Researcher: The target is a DUF302 domain-containing protein from Acidihalobacter, or possibly one domain of it: MISLLVVGLLGAEPAFAAKVTHIDIPATVVKLPLAKGVTPSEAIQSMKLRANFLNFKLVAHQDLSAQLKAMGAKHVRTLDIYQFCKPTVAYEMVSFNMAYAAYLPCRIAVVQGKHGHYWLTMLNPKLLLSRKMPPALKKSADSVIAGLMKIIKAGADGAL

The starting design is a 76-residue minibinder: PSPQEIAKMLSRASNKILDILDKLIKIAAALFGGDPDDVDDDDDENDTSPTAMLKRYRRRFAQSSRQLALKILELQ

The two are predicted to dock like this:
């Protein structure tokens, strides 16, 4: 009785508890500094306008800096997250493989570094491409990837 | 036209004006001095050169144009 329970508890960590391989996070992201003279507010405005121009929808906004201040933090550097997508393409990608729901909709974060400079950062969207994608879906995904790169660059440059 | 289309029209028109201003800044730099390529900082109100004044105007025009286009887009 006791020996079986001890063996059962030791066996409660089967092969699925195997160690997780760590990803080199900096290698997976696009990270752009704001150009000199561009404020974070202007970068956000530029991203919203470029997204509208490219027919992307702003589908979510998470102001984590505001949340931390509400929790009592006094010196909070900017952490502000905007999600842009073409919902039809995102839905098609999730329909192709549900794993995409963990990555979509793509997000662009406005982040203030320790020295006060502002950055825009997002997952490199090229990492979401799969060789198994049907050609029509891959074409749509390539277009969305190009659009996201244009949005983040417009934000970094303060472009209209 | 939808607010999205109006915002696109405003952004397009504003970009044409910014292109003209960039050309005028180049001309002013050639005639009066200054760096035509450094358009990122024009907060020095003490600099009364034509190049600096055009750079400040360009920056303020871009700021106002972004704000107006975004306000129009929010009319959804």
């Amino acid at each position: 009785m006791i020996s079986l329970l001890v063996v059962g508890l030791l066996g409660a960590e089967p092969a699925f508890a195997a160690k997780v391989t760590h990803i080199d996070i900096p290698a997976t992201v696009v990270k752009l500094p704001l150009a000199k003279g561009v404020t974070p507010s202007e970068a956000i405005q530029s991203m919203k306008l470029r997204a509208n121009f490219l027919n992307f929808k702003l589908v979510a906004h998470q102001d984590l800096s505001a949340q931390l201040k509400a929790m009592g933090a006094k010196h909070v550097r900017t952490l502000d997250i905007y999600q842009f997508c073409k919902p039809t393409v995102a839905y098609e990608m999730v329909s192709f493989n549900m794993a995409y729901a963990a990555y979509l909709p793509c997000r662009i974060a406005v982040v203030q570094g320790k020295h006060g400079h502002y950055w825009l950062t997002m997952l490199n969207p090229k990492l979401l491409l799969s060789r198994k994608m049907p050609p029509a879906l891959k074409k749509s995904a390539d277009s969305v990837i190009a659009g996201l790169m244009k949005i983040i660059k417009a934000g970094a440059d303060g472009a209209l | 036209p939808s607010p999205q289309e109006i915002a696109k029209m405003l952004s397009r028109a504003s970009n044409k004006i910014l292109d003209i201003l960039d050309k005028l800044i180049k001309i002013a730099a050639a005639l009066f001095g200054g760096d035509p390529d450094d358009v990122d900082d024009d907060d020095d109100e003490n600099d009364t050169s034509p190049t600096a004044m055009l750079k400040r105007y360009r920056r303020r025009f871009a700021q106002s144009s972004r704000q107006l286009a975004l306000k129009i887009l929010e009319l959804q």

Where do they meet?

Modeller: Two binder helices lie against a target helix bearing Glu42, Gln45, Ser46, Lys48, Leu49, Asn52 and Phe53. Beside it are the target's Lys36, Gly37 and Asn55, in loops, and its tail, ending at Leu160. All structures here are computed, and each mutation's effect is inferred from a predicted interface rather than measured. Each design is compared with the baseline, the best so far.

Researcher: On the binder's second helix, Arg59 forms a salt bridge with the target's Glu42 and a hydrogen bond to its Gly37 backbone. What does phenylalanine in place of Arg59 do?

Modeller: Predicted binding is weaker, and the binder cannot be placed reliably. A rigid, nonpolar ring may fit poorly at this polar spot.

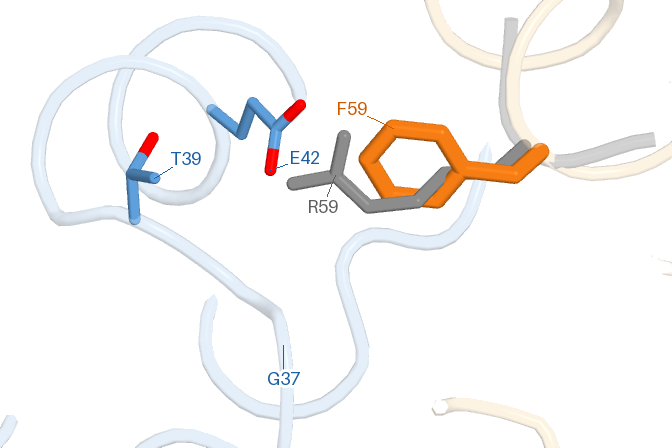
Phenylalanine in place of Arg59, with the old side chain gray, the new one orange, and the target's Gly37, Thr39 and Glu42 blue. Throughout, dashed lines are the polar contacts of just the one model drawn; the description keeps to bonds found in a majority of the models.

Researcher: And lysine in place of Arg59, keeping the charge?

Modeller: It scores level with the baseline. Lysine only grazes the target's Gly37, without either bond, so losing those bonds probably doesn't explain phenylalanine's setback. The ring's shape is a likelier cause.

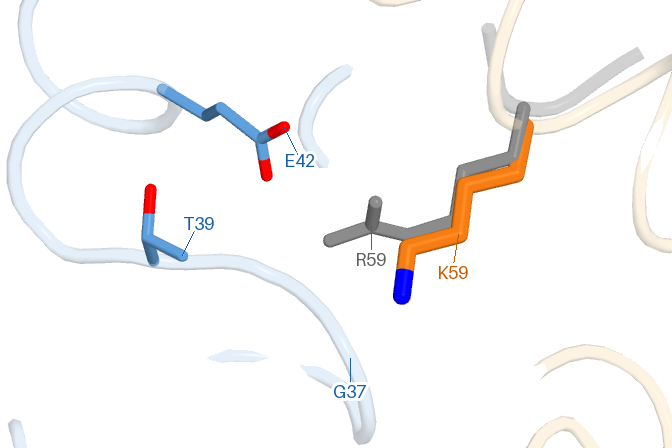
Lysine in place of Arg59, near the target's Gly37, Thr39 and Glu42.

Researcher: What about valine in place of Met53, a second-helix residue with no lasting target contact?

Modeller: The prediction hardly moves. Valine also stays clear of the target.

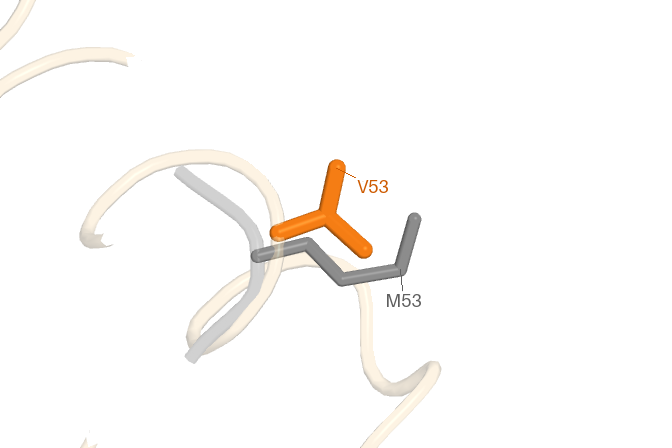
Valine in place of Met53, with no target residue close enough to draw.

Researcher: One design combines isoleucine in place of Gln4, leucine in place of Arg59 and threonine in place of Ser65. Gln4, on the first helix, touches the target's Asn52 and bonds to it through the backbone; Ser65, on the second, touches its Leu160.

Modeller: Together they tie with the baseline. Ile4 rests against the target's Phe53, Leu59 brushes Gly37, and Thr65 stays on Leu160. Elsewhere, the binder's Ala7 and Ser11 reach Phe53 and its Gln76 bonds to Asn52, while its Lys8 and Asn15 lose hydrogen bonds. Gains and losses may cancel.

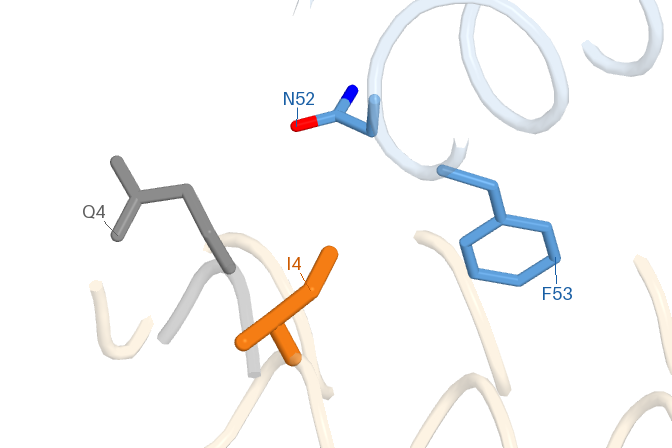
Isoleucine in place of Gln4, near the target's Asn52 and Phe53.

Researcher: The binder's Arg66, on the second helix, lies against the target's Glu42, Ser46, Leu49 and Leu160, pairing with Glu42's charge and bonding to the Gly158 backbone. How does tyrosine in place of Arg66 fare?

Modeller: It comes out behind in the prediction, with no trustworthy arrangement of the chains. A broad ring may not fit where flexible arginine threads between the target's helix and tail.

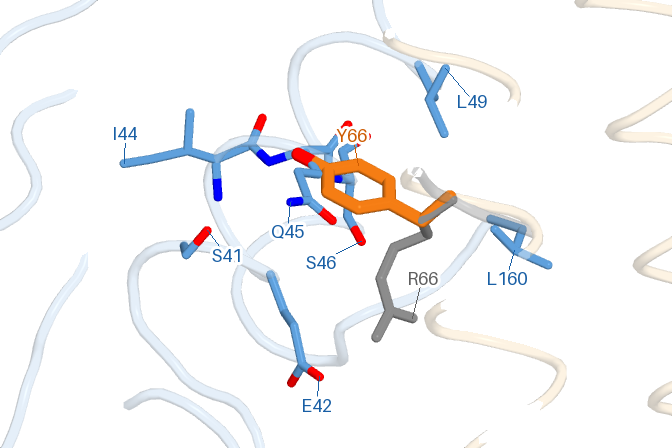
Tyrosine in place of Arg66, laid onto the earlier design's pose, near the target's Glu42, Gln45, Ser46, Leu49 and Leu160.

Researcher: And phenylalanine in place of Arg66?

Modeller: That is also disfavored by the calculation, and its placement is again uncertain. The shared ring, rather than tyrosine's hydroxyl, seems to be the trouble.

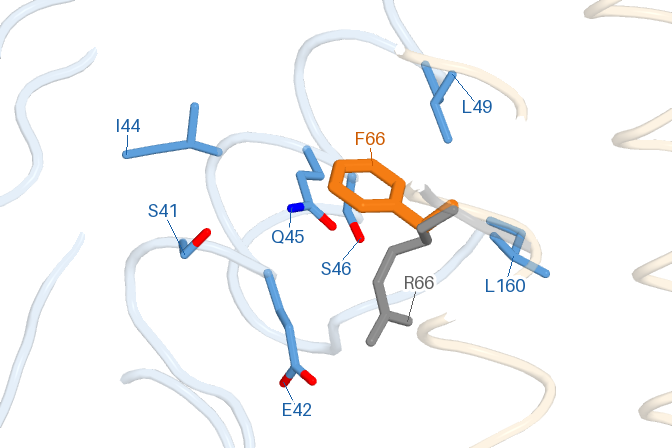
Phenylalanine in place of Arg66, laid onto the earlier design's pose, near the target's Glu42, Gln45, Ser46, Leu49 and Leu160.

Researcher: A helical turn earlier, the binder's Ala62 just reaches the target's Leu160. What happens with lysine in place of Ala62?

Modeller: Predicted binding is stronger, and this becomes the baseline. Lys62 lies along Leu160 and hydrogen-bonds to the target's Gly158 backbone, probably because it offers both length and a donor at its tip. The binder's Arg66 also gains a bond to the target's Ser46, and Asp41 takes over from Asp40 in the binder's loop, forming a salt bridge with the target's Lys36.

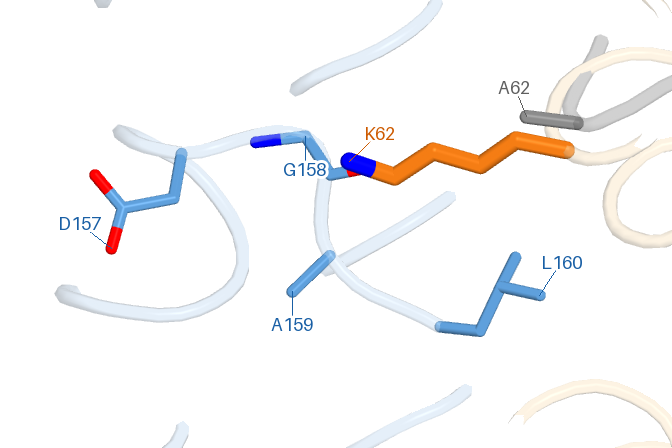
Lysine in place of Ala62, beside the target's Asp157, Gly158, Ala159 and Leu160.

Researcher: Then histidine in place of Lys62, at those same contacts?

Modeller: The modelled interaction holds steady, so lysine stays. Histidine keeps the Gly158 bond and the Leu160 contact. Since it is usually neutral, hydrogen bonding may matter more here than charge.

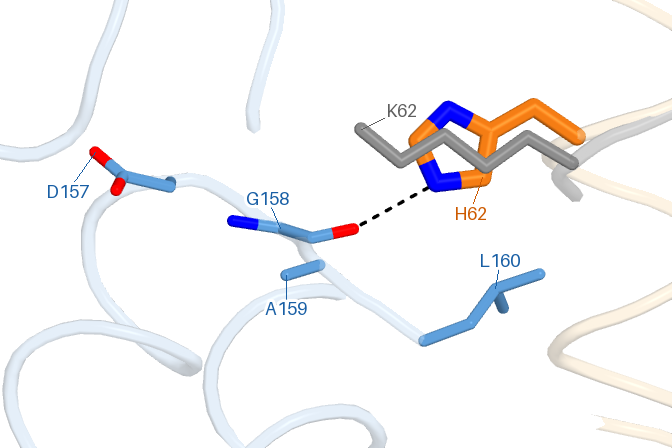
Histidine in place of Lys62, beside the target's Asp157, Gly158, Ala159 and Leu160.

Researcher: What about serine in place of Thr48, a binder loop residue that doesn't consistently meet the target?

Modeller: The two designs score alike. Serine makes no lasting contact either.

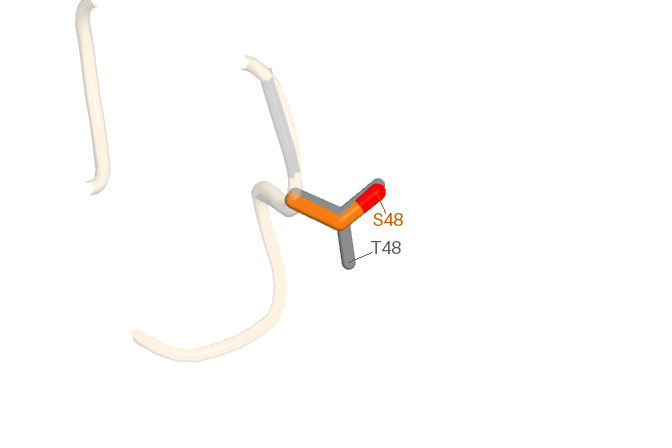
Serine in place of Thr48, with the old binder laid onto the new pose and no target residue close enough to draw.

Researcher: The binder's Arg66 now reaches the target's Glu42, Gln45, Ser46, Leu49, Gly158 and Leu160. What does glycine in place of Arg66 do?

Modeller: Predicted binding is about the same, and arginine stays. Glycine only skims Gln45, Leu49 and Leu160, so the contacts don't explain the tie. Perhaps an empty space is easier to accommodate than a ring, or the binder's Lys62, absent from the aromatic designs, compensates.

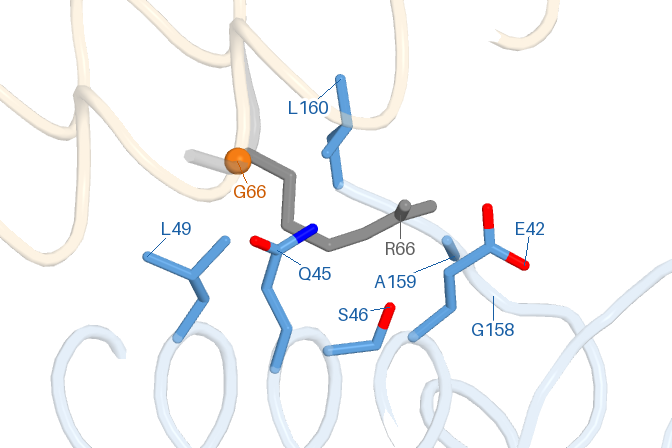
Glycine in place of Arg66, near the target's Glu42, Gln45, Ser46, Leu49, Gly158 and Leu160.

Researcher: In the binder's loop, Asp41 has that salt bridge with the target's Lys36. How about leucine in place of Asp41?

Modeller: It comes out ahead in the prediction and is carried forward. Leu41 rests against Lys36, and the binder's Gln67 gains a hydrogen bond to the target's Gln45. Exposed salt bridges often contribute little, and leucine may suit lysine's hydrocarbon stem. Thinning this loop's crowded negative charges could also help.

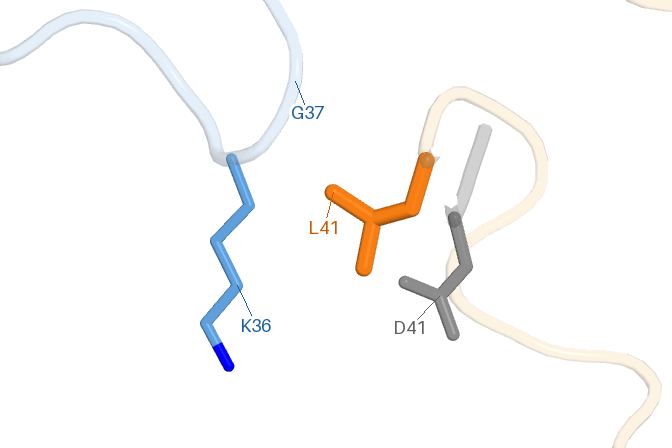
Leucine in place of Asp41, with the old binder laid onto the new pose, near the target's Lys36 and Gly37.

Researcher: What about aspartate in place of Arg66, which still pairs with the target's Glu42 and bonds to Ser46 and Gly158?

Modeller: The modelled interaction gets much weaker, and no dependable pose emerges. Since glycine is tolerated, the likely problem is the added negative charge, facing Glu42 and backbone oxygens in the target's tail.

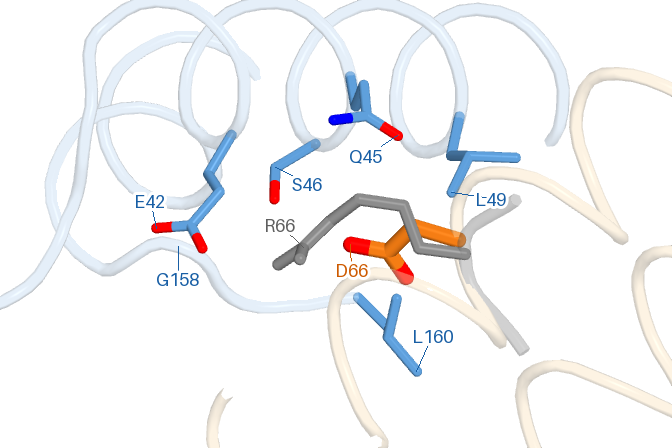
Aspartate in place of Arg66, near the target's Glu42, Gln45, Ser46, Leu49, Gly158 and Leu160.

Researcher: On the first helix, Ser14 is just within reach of the target's Leu160. What comes of phenylalanine in place of Ser14?

Modeller: It scores on a par with the baseline. The ring only brushes Leu160, apparently burying little. Elsewhere, the binder's Gln63 and Glu74 engage the target's Glu42 and Lys48 respectively, while the bond from Gln67 disappears.

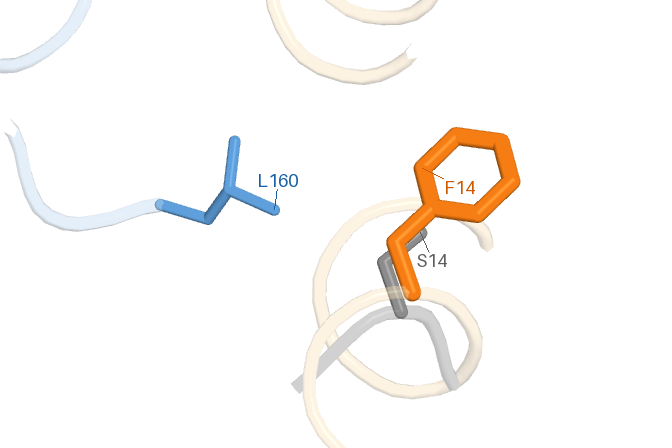
Phenylalanine in place of Ser14, near the target's Leu160.

Researcher: The binder's Ser65 now has only a glancing contact with the target's Leu160. And glutamine in place of Ser65?

Modeller: It is favored by the calculation and becomes the baseline. Gln65 is just as marginal to Leu160, so local contacts don't explain the gain. Farther off, the binder's Gln4 rearranges to hydrogen-bond with the target's Asn52 and Asn55, while Lys8 releases Asn55. Glutamine suits helices better than serine, which might help indirectly.

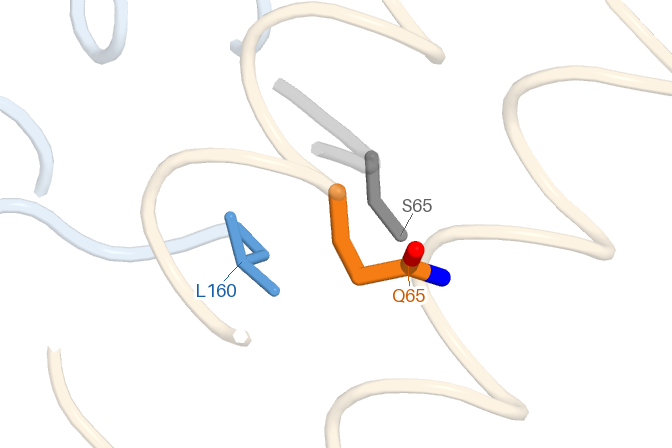
Glutamine in place of Ser65, near the target's Leu160.

Researcher: Take methionine in place of Leu18, arginine in place of Lys62 and glutamine in place of Arg66 together. All the original residues touch the target's Leu160, and Lys62 and Arg66 bond to its Gly158 backbone.

Modeller: That design scores far below the baseline. Met18, on the first helix, loses touch with the target, and Arg62 turns to a salt bridge with Glu42. Gln66 bonds to Ser46 and the Glu42 backbone and touches Leu49 and Leu160. Neither 62 nor 66 now holds Gly158, a plausible cause, though no single mutation can be blamed.

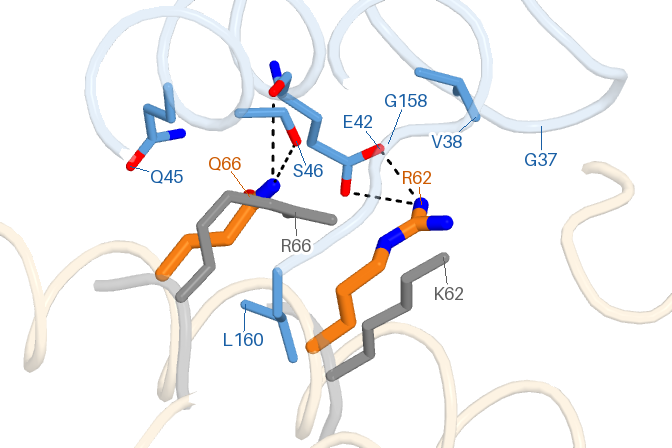
Glutamine in place of Arg66 and arginine in place of Lys62, near the target's Gly37, Glu42, Ser46, Gly158 and Leu160.

Researcher: Another combines glutamate in place of Asp38, phenylalanine in place of Tyr57 and isoleucine in place of Leu73. The loop's Asp38 has a salt bridge with the target's Lys36. On the second helix, Tyr57 has no regular target contact and Leu73 touches the target's Asn52.

Modeller: The modelled interaction gets stronger, and all three are kept. Glu38 and Phe57 make no lasting target contact, and Ile73 remains against Asn52. The binder's Val39 now meets Lys36, while its Leu18 and Asp40 lose contacts. These shifts don't clearly explain the gain or single out one mutation.

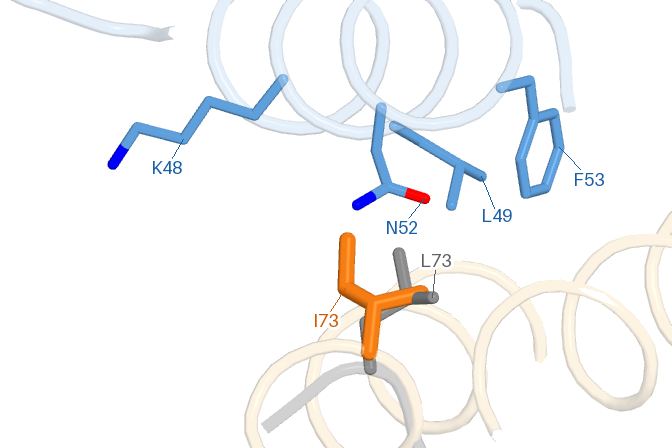
Isoleucine in place of Leu73, near the target's Lys48, Leu49, Asn52 and Phe53.

Researcher: What about proline in place of Lys62, which still holds the target's Gly158 and Leu160?

Modeller: Predicted binding is much weaker. Proline scarcely reaches Leu160 and cannot donate a hydrogen bond, and the binder's Arg59 loses its bonds to the target's Gly37 and Glu42. Proline probably distorts the helix, disturbing its neighbours too.

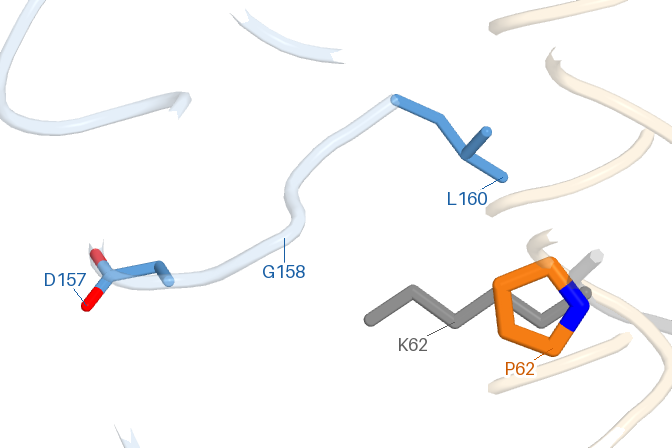
Proline in place of Lys62, beside the target's Asp157, Gly158 and Leu160.

Researcher: The second helix's Ala69 sits against the target's Leu49. How does methionine in place of Ala69 compare?

Modeller: The calculation has no clear preference, so alanine stays. Methionine reaches both Leu49 and Leu160, and the binder's Leu18 returns to Leu160. There seems to be room, but filling it brings no predicted gain.

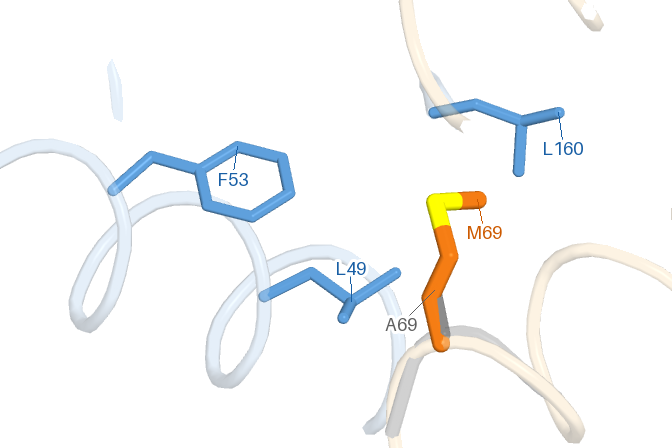
Methionine in place of Ala69, near the target's Leu49, Phe53 and Leu160.

Researcher: And valine in place of Ala7, on the first helix against the target's Phe53?

Modeller: It falls behind in the prediction. Valine still touches Phe53, but the binder's Gln4 loses a hydrogen bond to the target's Asn52. The branched side chain may nudge the helix out of position.

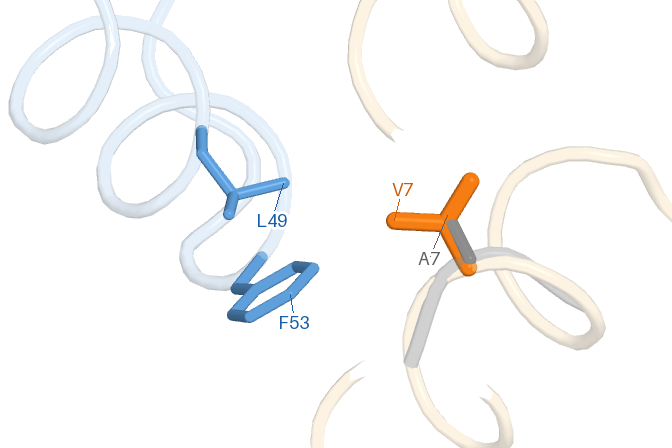
Valine in place of Ala7, near the target's Leu49 and Phe53.

Researcher: Which design is best overall?

Modeller: The one carrying Glu38, Leu41, Phe57, Lys62, Gln65 and Ile73. It scores far above the start, and its predicted interface is confident. Its sequence is: PSPQEIAKMLSRASNKILDILDKLIKIAAALFGGDPDEVDLDDDENDTSPTAMLKRFRRRFKQSQRQLALKIIELQ

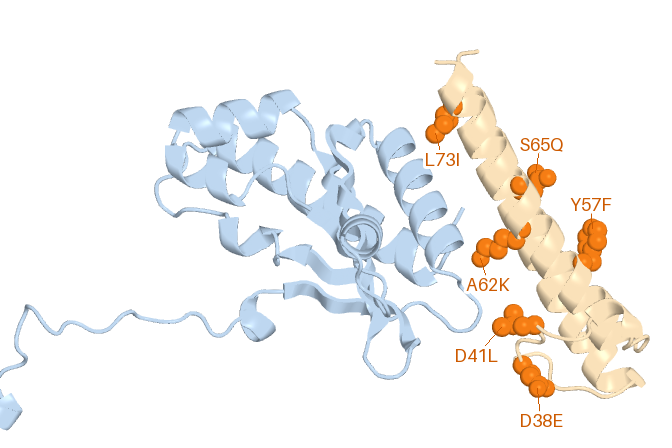
The whole final complex, with the target pale blue, the binder pale orange, and side chains that differ from the start as orange spheres.

Researcher: So what does this target want from a binder?

Modeller: The predictions favor a hold on its tail. Binder position 62 suits lysine or histidine, bonding to the target's Gly158 backbone while lying against Leu160. The binder's Ser11 and Asn15 bond to the Leu160 backbone. Arg66 links the tail to the target's Glu42 and Ser46, and Arg59 holds Gly37 and Glu42, though each arginine can be replaced without predicted loss.

Along the target's helix, the favored design has Gln4 bonding to Asn52 and neighbouring Asn55, small Ala7 with Lys8 against Phe53, and Gln63 bonding to Gln45. Its nonpolar Ala69, Leu70 and Ile73 cover the stretch around the target's Leu49 and Asn52. The predictions also prefer leucine to aspartate at binder position 41, near the target's Lys36, and glutamine to serine at 65.

They disfavor aromatic rings at binder positions 59 and 66, valine at 7, and especially aspartate at 66 and proline at 62.